Nanobody substitutions against a bacterial carrier domain

The site on this carrier domain-containing protein from Pseudomonadota poses a mixed chemical problem. Its helices and loops expose methionine, valine and isoleucine side chains close to several carboxylates. A binder has to cover nonpolar surface without stripping water from charged groups that it cannot pair. The binder here is a 126-residue nanobody.

Target sequence: MQHLEAVRNILGDVLNLGERKHTLTASSVLLGNIPELDSMAVVNVITALEEYFDFSVDDDEISAQTFETLGSLALFVEHKLSH

Starting nanobody: EVQLVESGGGLVQPGGSLRLSCAASGRTSRLAVLAWFRQAPGQEREFVAGIIPILSNPLYADSVRGRFTNSRDNSKNTLYLQMNSLRAEDTAVYYCAARLRRRIDEENLRSDYDYWGQGTLVTVSS

Structure prediction before any mutation:
């Protein structure tokens, strides 16, 4: 999964997870499992992804499934970058 | 460019109810927060309720929690404020506001908005 490390780091930075970010794997559940990931945090994560990867995300491209796991988020990033 | 148009204001007795609507048009796909503010005469504009559209998560000021309900219709173009158990202190001009996507926190959620409607007057009086 090509962007997993970068996405993990962005999550760790936005959510201020510190060393806890290293416990996240592709199968790790995000929404409902990480208390720091609330509605405002989702906006901030999307903003950070747009800045880091230099793409734009419309709100109809995002769903709860997008933020289900670290893997699903990394896959979303991969799809945005592949055209 | 985003345009916001409020409606539903009027005169109501204490204890009554009103439903405000805010129609949003234009480039709405990048809006991070939709909110209601109010301003009473001689007072500063204050945050009332908001919604973060991407997860449809409502937020409320403490003064209205349990009495007001902020919601959005499935088309994503209309924000509603259901106001119940109205009091004289709720008398104000109510504004719809929208915020573009950028970093948000508790402070800027309550004050830093890019688009504003014209306002709709709510008067609570016997």
């Amino acid at each position: 999964m090509q962007h997993l490390e970068a996405v993990r780091n962005i999550l760790g930075d936005v959510l201020n997870l510190g060393e806890r970010k290293h416990t996240l794997t592709a199968s790790s559940v995000l929404l409902g499992n990480i208390p720091e990931l609330d509605s405002m945090a989702v906006v901030n994560v999307i903003t950070a992804l747009e800045e880091y990867f230099d793409f734009s995300v419309d709100d109809d491209e995002i769903s709860a499934q997008t933020f289900e796991t670290l893997g699903s988020l990394a896959l979303f990033v991969e799809h945005k970058l592949s055209h | 460019e985003v345009q916001l148009v409020e409606s539903g204001g009027g005169l109501v007795q204490p204890g009554g109810s009103l439903r405000l609507s805010c129609a949003a048009s234009g480039r709405t796909s990048r809006l991070a927060v939709l909110a209601w503010f109010r301003q009473a005469p001689g007072q500063e504009r204050e945050f009332v309720a908001g919604i973060i559209p991407i997860l449809s998560n409502p937020l409320y000021a403490d003064s209205v929690r349990g009495r007001f309900t902020n919601s959005r219709d499935n088309s994503k173009n209309t924000l509603y404020l259901q106001m119940n158990s109205l009091r004289a202190e709720d008398t104000a001009v109510y504004y719809c506001a929208a915020r573009l996507r950028r970093r948000i926190d508790e402070e800027n959620l309550r004050s830093d908005y890019d688009y504003w409607g014209q306002g709709t007057l709510v008067t609570v009086s016997s």

All structures and outcomes below are calculated, so each change in binding is a prediction rather than a measurement. Residues are numbered sequentially along each chain, not by an antibody scheme. Every substitution is in the nanobody, and each mutant is built on and compared with the current lead, which is initially the starting design and is replaced only by a mutant that ranks higher.

Ser29Tyr, in CDR1, ranks lower than the current lead. The serine lies against the target's Asp58 and makes a backbone-to-backbone hydrogen bond with target Asp59, whereas the mutant has no reliably placed complex. A bulky ring may not fit where the two main chains approach so closely.

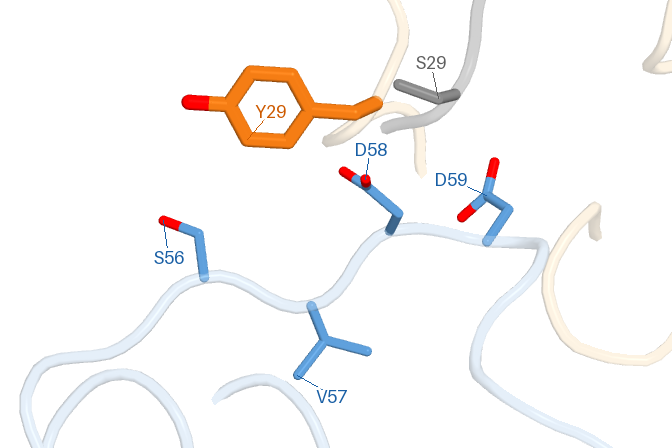
Ser29Tyr beside target Ser56, Val57, Asp58 and Asp59, with the old side chain in gray, the new one in orange and the target's residues in blue. Throughout, dashed lines are the polar contacts of just the one model drawn; the discussion ignores those that don't recur across predictions.

Thr28Val with Ile54Tyr is predicted to be harmless, though no improvement. CDR1 position 28 only grazes target Asp59 with either side chain. In CDR2, the tyrosine keeps the isoleucine's contact with target Ile62 and also reaches Asp59. Elsewhere, binder Arg101 gains packing on target Thr47 while binder Asn57 loses its packing on target Ser39, so gains and losses may cancel.

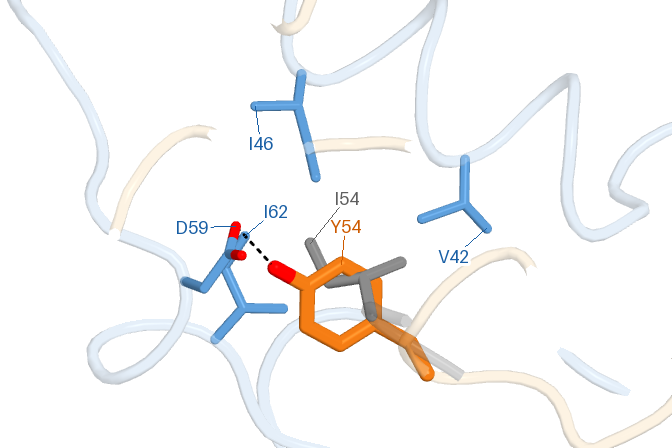
Ile54Tyr with target Val42, Ile46, Asp59 and Ile62.

The calculation disfavors Ser29Tyr combined with Arg101Pro. In the current lead, Arg101 of CDR3 rests on target Ile46, forms a salt bridge with Glu50 and hydrogen-bonds to the backbone of the target's Val57. Proline can supply neither polar interaction, and the mutant's binding mode is uncertain. Since Ser29Tyr ranks lower by itself, the proline's share cannot be established.

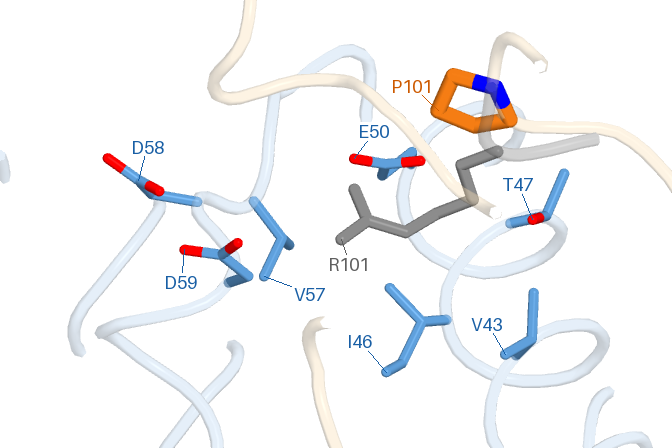
Arg101Pro near target Ile46, Glu50 and Val57.

Ile54Tyr alone ranks about level with the current lead. The ring spreads beyond target Ile62 to Val42, Ile46 and Asp59, and framework Arg72 gains a salt bridge to that aspartate. However, binder Ile52 shifts from target Met40 to Val43, binder Arg30 loses its hydrogen bond to target Ser56, and binder Asn57 no longer packs on target Ser39. There is room for an aromatic residue, apparently at the price of neighboring contacts.

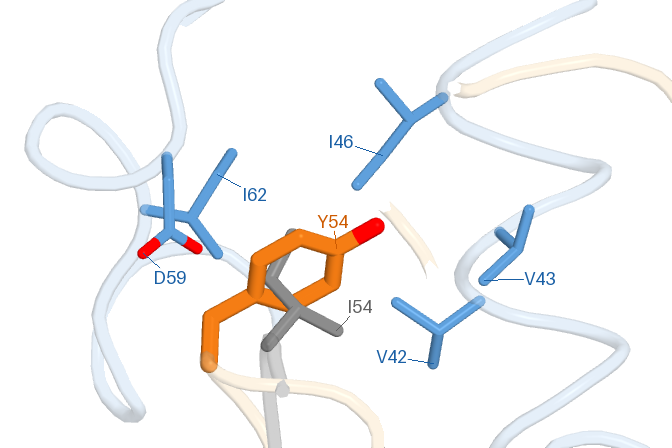
Ile54Tyr among target Val42, Val43, Ile46, Asp59 and Ile62.

For Arg30Ser, Glu106Val and Leu109Thr together, the predicted effect is strongly negative. Arg30 in CDR1 normally pairs with target Glu50 and hydrogen-bonds to Ser56. In CDR3, Glu106 lies on target Met40 and Leu109 brushes it. The mutant yields no dependable structure of the complex. Losing the salt bridge is a plausible cause, but both edges of the interface change at once.

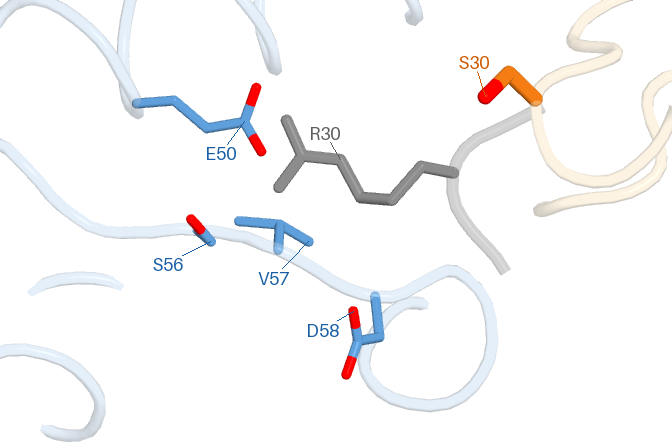
Arg30Ser with target Glu50, Ser56, Val57 and Asp58.

Arg30Asn with Arg101Ser ranks far lower. These substitutions remove both arginines that pair with target Glu50, and the calculation cannot settle on a binding mode. Asparagine and serine can form hydrogen bonds, but lack arginine's reach and charge. This suggests that the glutamate needs a positive partner, without showing which arginine matters more.

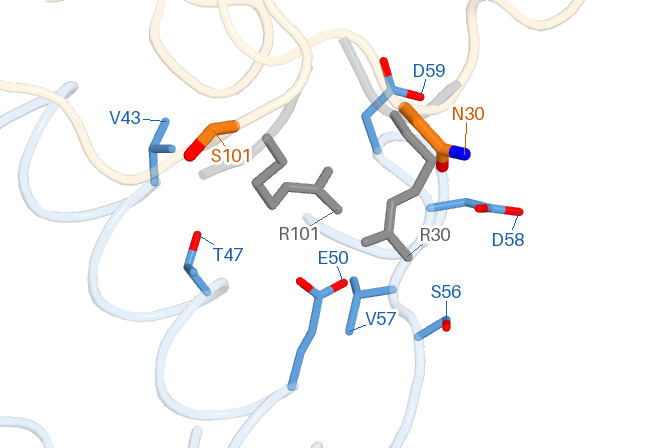
Arg30Asn and Arg101Ser, laid onto the earlier design's pose, near target Glu50, Ser56 and Val57.

Glu106Asp leaves predicted binding essentially unchanged. The shorter side chain keeps the charge but only skims target Met40, where glutamate packed against it. The full extent of that contact seems dispensable.

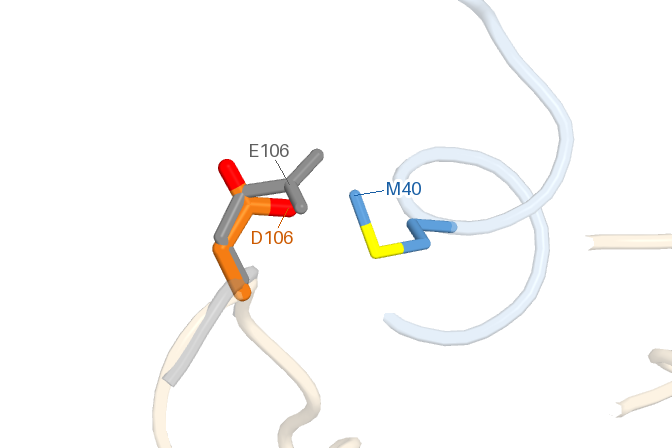
Glu106Asp beside target Met40.

Arg102His with Asp105Phe is strongly disfavored by the calculation. Both CDR3 positions are peripheral in the current lead: Arg102 lightly touches target Val43, Asn44 and Thr47, and Asp105 grazes Met40. The mutant cannot be placed with confidence, which such slight contacts do not explain. One or both residues may help shape the loop.

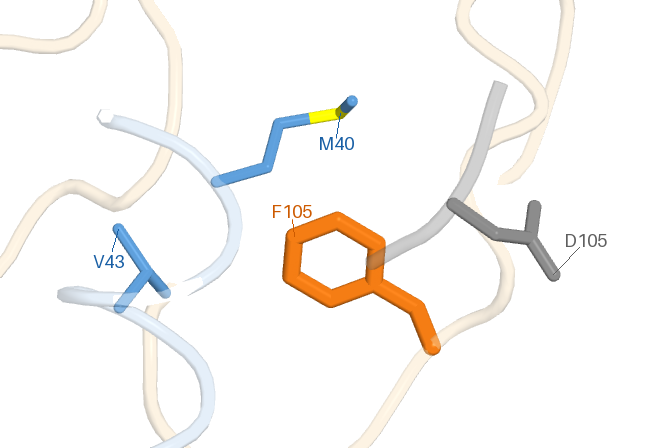
Asp105Phe, laid onto the earlier design's pose, with target Met40 and Val43.

The predicted effect of Leu55Phe, in CDR2, is neutral. Leucine packs against target Leu31, Ser39 and Val42. Phenylalanine retains Val42 but exchanges the other partners for Ser63 and Ala64. The larger hydrophobe seems to trade one patch for another of similar value.

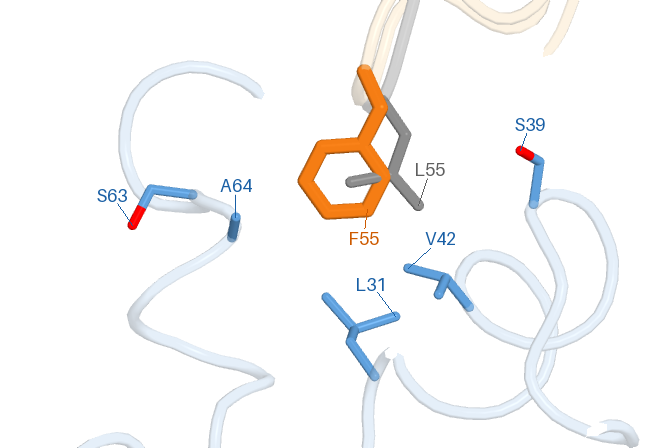
Leu55Phe with target Leu31, Ser39, Val42, Ser63 and Ala64.

A mutant carrying Asn57Val, Arg101Gln and Arg103Lys ranks lower. The new valine in CDR2 still packs on target Ser39 but cannot make asparagine's hydrogen bond. Gln101 holds no lasting contact, giving up the arginine's interactions with target Ile46, Glu50 and Val57, while Lys103 brushes target Asn44 and Thr47 as before. New contacts from binder Pro53 and Arg72 to target Asp59, and from binder Leu55 to target Ser63, do not compensate. Position 101 is the likeliest cause, although it is not isolated.

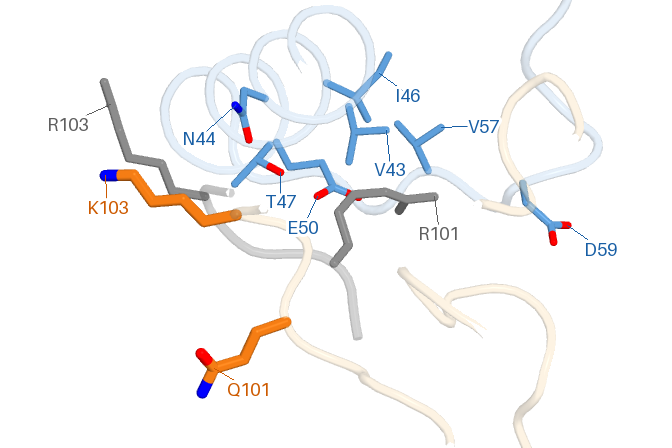
Arg101Gln and Arg103Lys near target Asn44, Ile46, Thr47, Glu50 and Val57.

Asp105Pro is predicted to be harmful. The aspartate has only a glancing contact with target Met40, yet the mutant has no well-defined bound position. Proline restricts the backbone and removes its amide hydrogen, so it may distort CDR3 next to binder Ile104, which packs on the target helix.

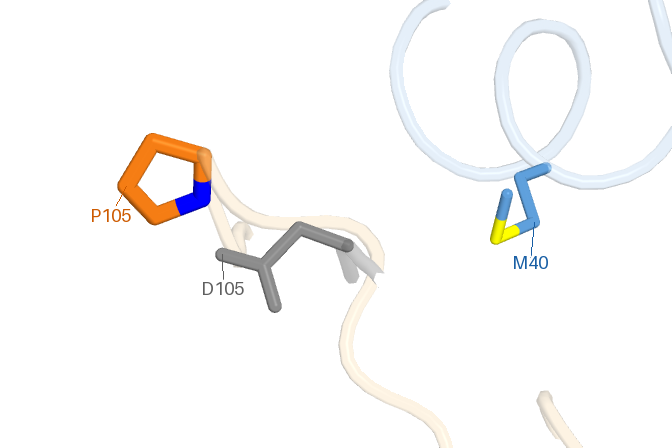
Asp105Pro, laid onto the earlier design's pose, beside target Met40.

Ile52Leu, Leu109Val and Ser111Thr together rank higher, and this mutant becomes the current lead. Leu52 in CDR2 keeps the packing on target Ser39 and Met40. Val109 now packs against Met40, which leucine only brushed, and binder Leu59 joins it there. CDR3 position 111 makes no steady contact before or after. A closer nonpolar fit around the methionine may outweigh the loss of binder Asn57's hydrogen bond to target Ser39, but no single substitution can take the credit.

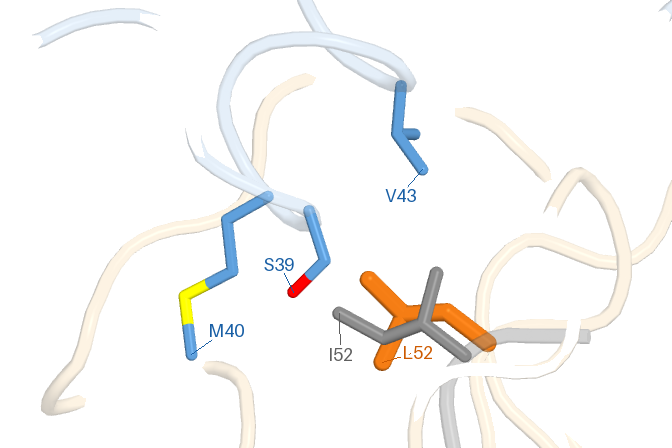
Ile52Leu with target Ser39, Met40 and Val43.

Ile104Ala is disfavored by the calculation. Alanine preserves the backbone hydrogen bond to target Asn44 and some packing on Met40, but no longer reaches Val43. Binder Leu59 also loses contact with the methionine. Since the hydrogen bond survives, the cost probably comes from the missing hydrophobic bulk.

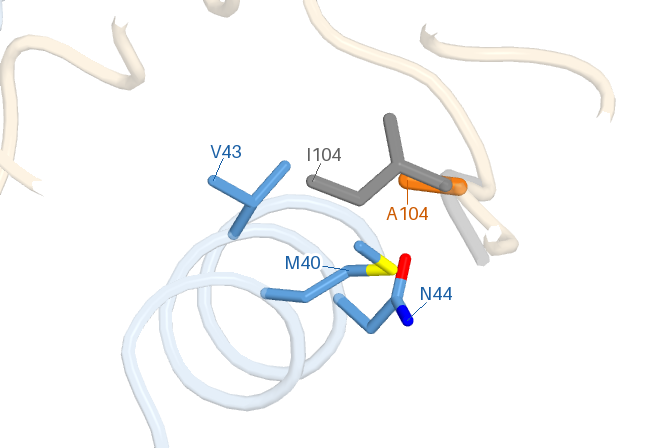
Ile104Ala with target Met40, Val43 and Asn44.

With Ile54Gly, the predicted effect is large and negative. In the current lead, the isoleucine packs on target Ile46 and Ile62. Glycine makes no stable contact, and binder Asn57 slips off target Ser39. Given that tyrosine was tolerated, the position appears to need a substantial side chain to cover this nonpolar patch. Glycine's flexibility may also loosen CDR2.

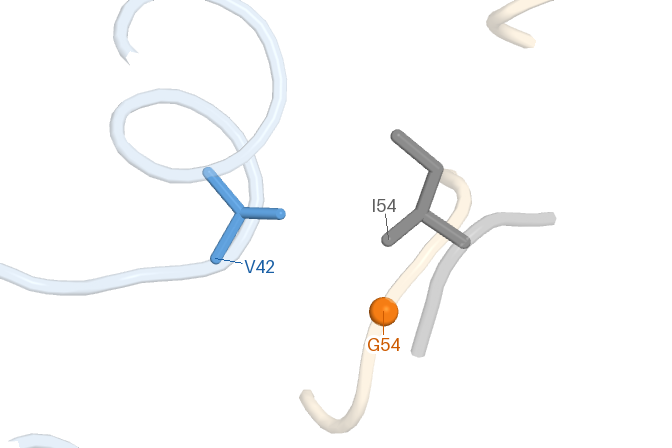
Ile54Gly near target Val42, with the old binder laid onto the new pose.

Leu52Gly, Asn57Asp and Arg103Glu in combination rank much lower, and the modelled complex becomes unreliable. Glycine removes the side chain that covered target Ser39 and Met40. The other substitutions put carboxylates at positions next to target Ser39 and to Asn44 and Thr47. Lost packing and repulsion from an acidic target are both reasonable explanations, and this mutant cannot separate them.

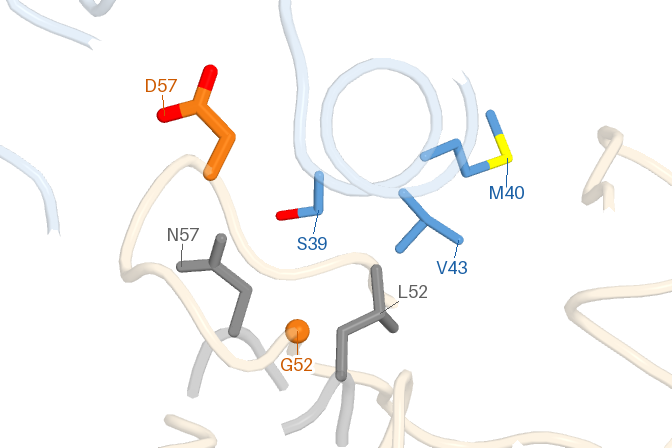
Leu52Gly and Asn57Asp with target Ser39, Met40 and Val43.

Arg103Ser is predicted to be helpful and is carried into the current lead. Both side chains make only light contact with target Asn44 and Thr47, so the contacts do not account for the gain. This arginine has no salt bridge to the target, and a long, flexible charged group at the rim may cost more than it returns.

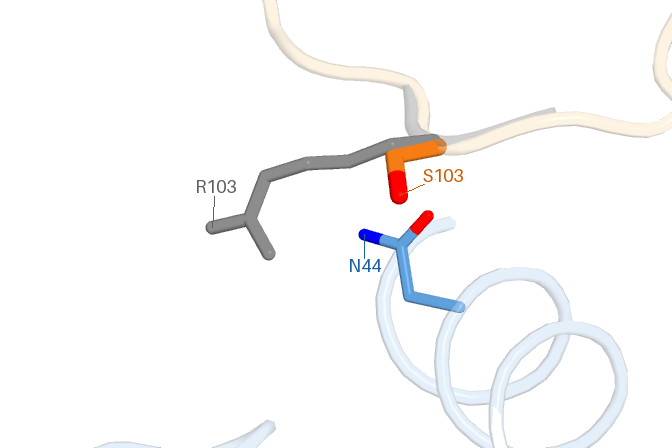
Arg103Ser beside target Asn44.

The calculation favors Val33Ala with Ser103Gly, and both pass into the current lead. CDR1 position 33 has no steady contact with the target in either form, and Gly103 still just grazes target Asn44 and Thr47. Again the contacts offer no explanation. The smaller residues might let the loops settle more easily, and either could be responsible.

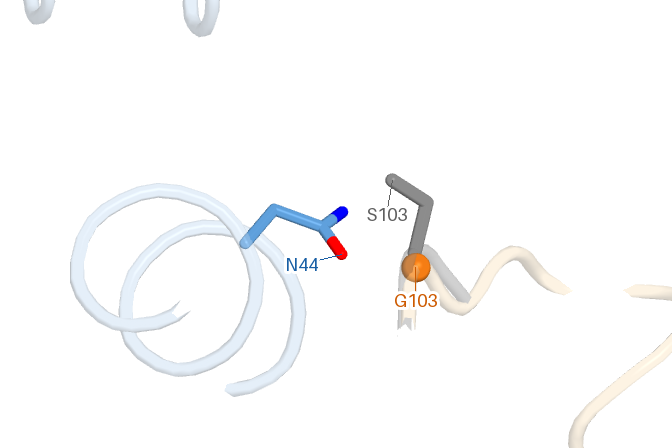
Ser103Gly beside target Asn44.

Ile54Phe with Ile104Val ranks far lower. Phe54 keeps the isoleucine's present contacts with target Ile46, Asp59 and Ile62, and adds Val43 and a backbone hydrogen bond to Asp59. Val104 retains its predecessor's contacts with target Met40, Val43 and Asn44. Binder Pro53 and Leu55 gain packing on target Val43 and Ala64, respectively. However, binder Ser29 loses its packing and hydrogen bond with target Asp58 and its backbone bond to Asp59. Local gains may thus come at the expense of CDR1's hold. Tyrosine at 54 was harmless in an earlier lead, so ring size alone cannot be blamed, and the smaller valine may contribute.

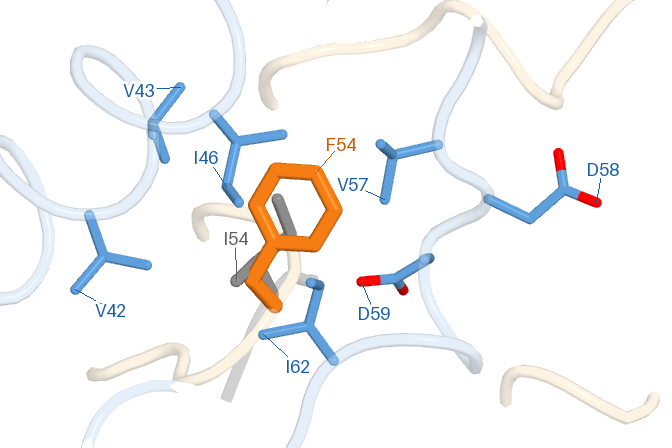
Ile54Phe among target Val43, Ile46, Asp58, Asp59 and Ile62.

The best design overall carries Val33Ala, Ile52Leu, Arg103Gly, Leu109Val and Ser111Thr. It ranks far higher than the starting nanobody, and its interface is predicted with confidence.

Final nanobody: EVQLVESGGGLVQPGGSLRLSCAASGRTSRLAALAWFRQAPGQEREFVAGILPILSNPLYADSVRGRFTNSRDNSKNTLYLQMNSLRAEDTAVYYCAARLRRGIDEENVRTDYDYWGQGTLVTVSS

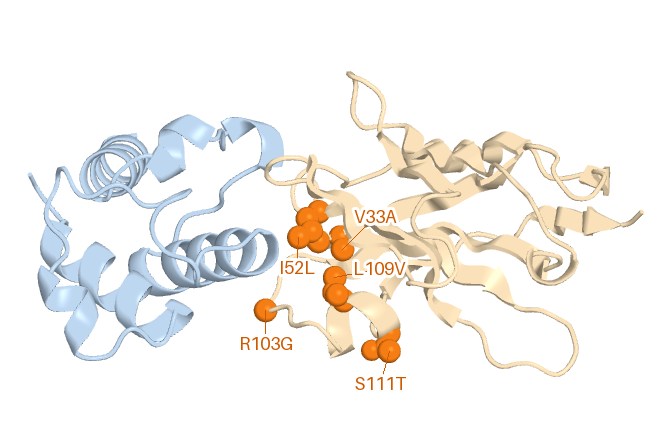
The whole final complex, with the target in pale blue, the binder in pale orange and the side chains that differ from the start as orange spheres.

The predictions favor a binder that covers this target's nonpolar surface with medium-sized aliphatic side chains. Binder Leu52, Leu59, Ile104 and Val109 surround target Met40, with Leu52 and Ile104 also covering Val43, and the backbone of Ile104 bonding to target Asn44. Binder Ile54 and Leu55 cover target Val42, Ile46 and Ile62 between them. Aromatic rings at 54 or 55 bring no predicted advantage, while cutting 54 down to glycine or 104 to alanine is disfavored.

At the acidic edge, the predictions favor keeping binder Arg30 and Arg101 against target Glu50, although neither was replaced alone. The final model also pairs framework Arg72 with target Asp59, and a small Ser29 lets CDR1 lie close against target Asp58 and Asp59. Positive charge appears most useful where it has a partner, since the rim position 103 does better with a small, neutral residue. The calculation argues against tyrosine at 29, proline at 105 and replacing Arg102 and Asp105 together, and it suggests caution with any added packing that comes with a loss of CDR1's contacts.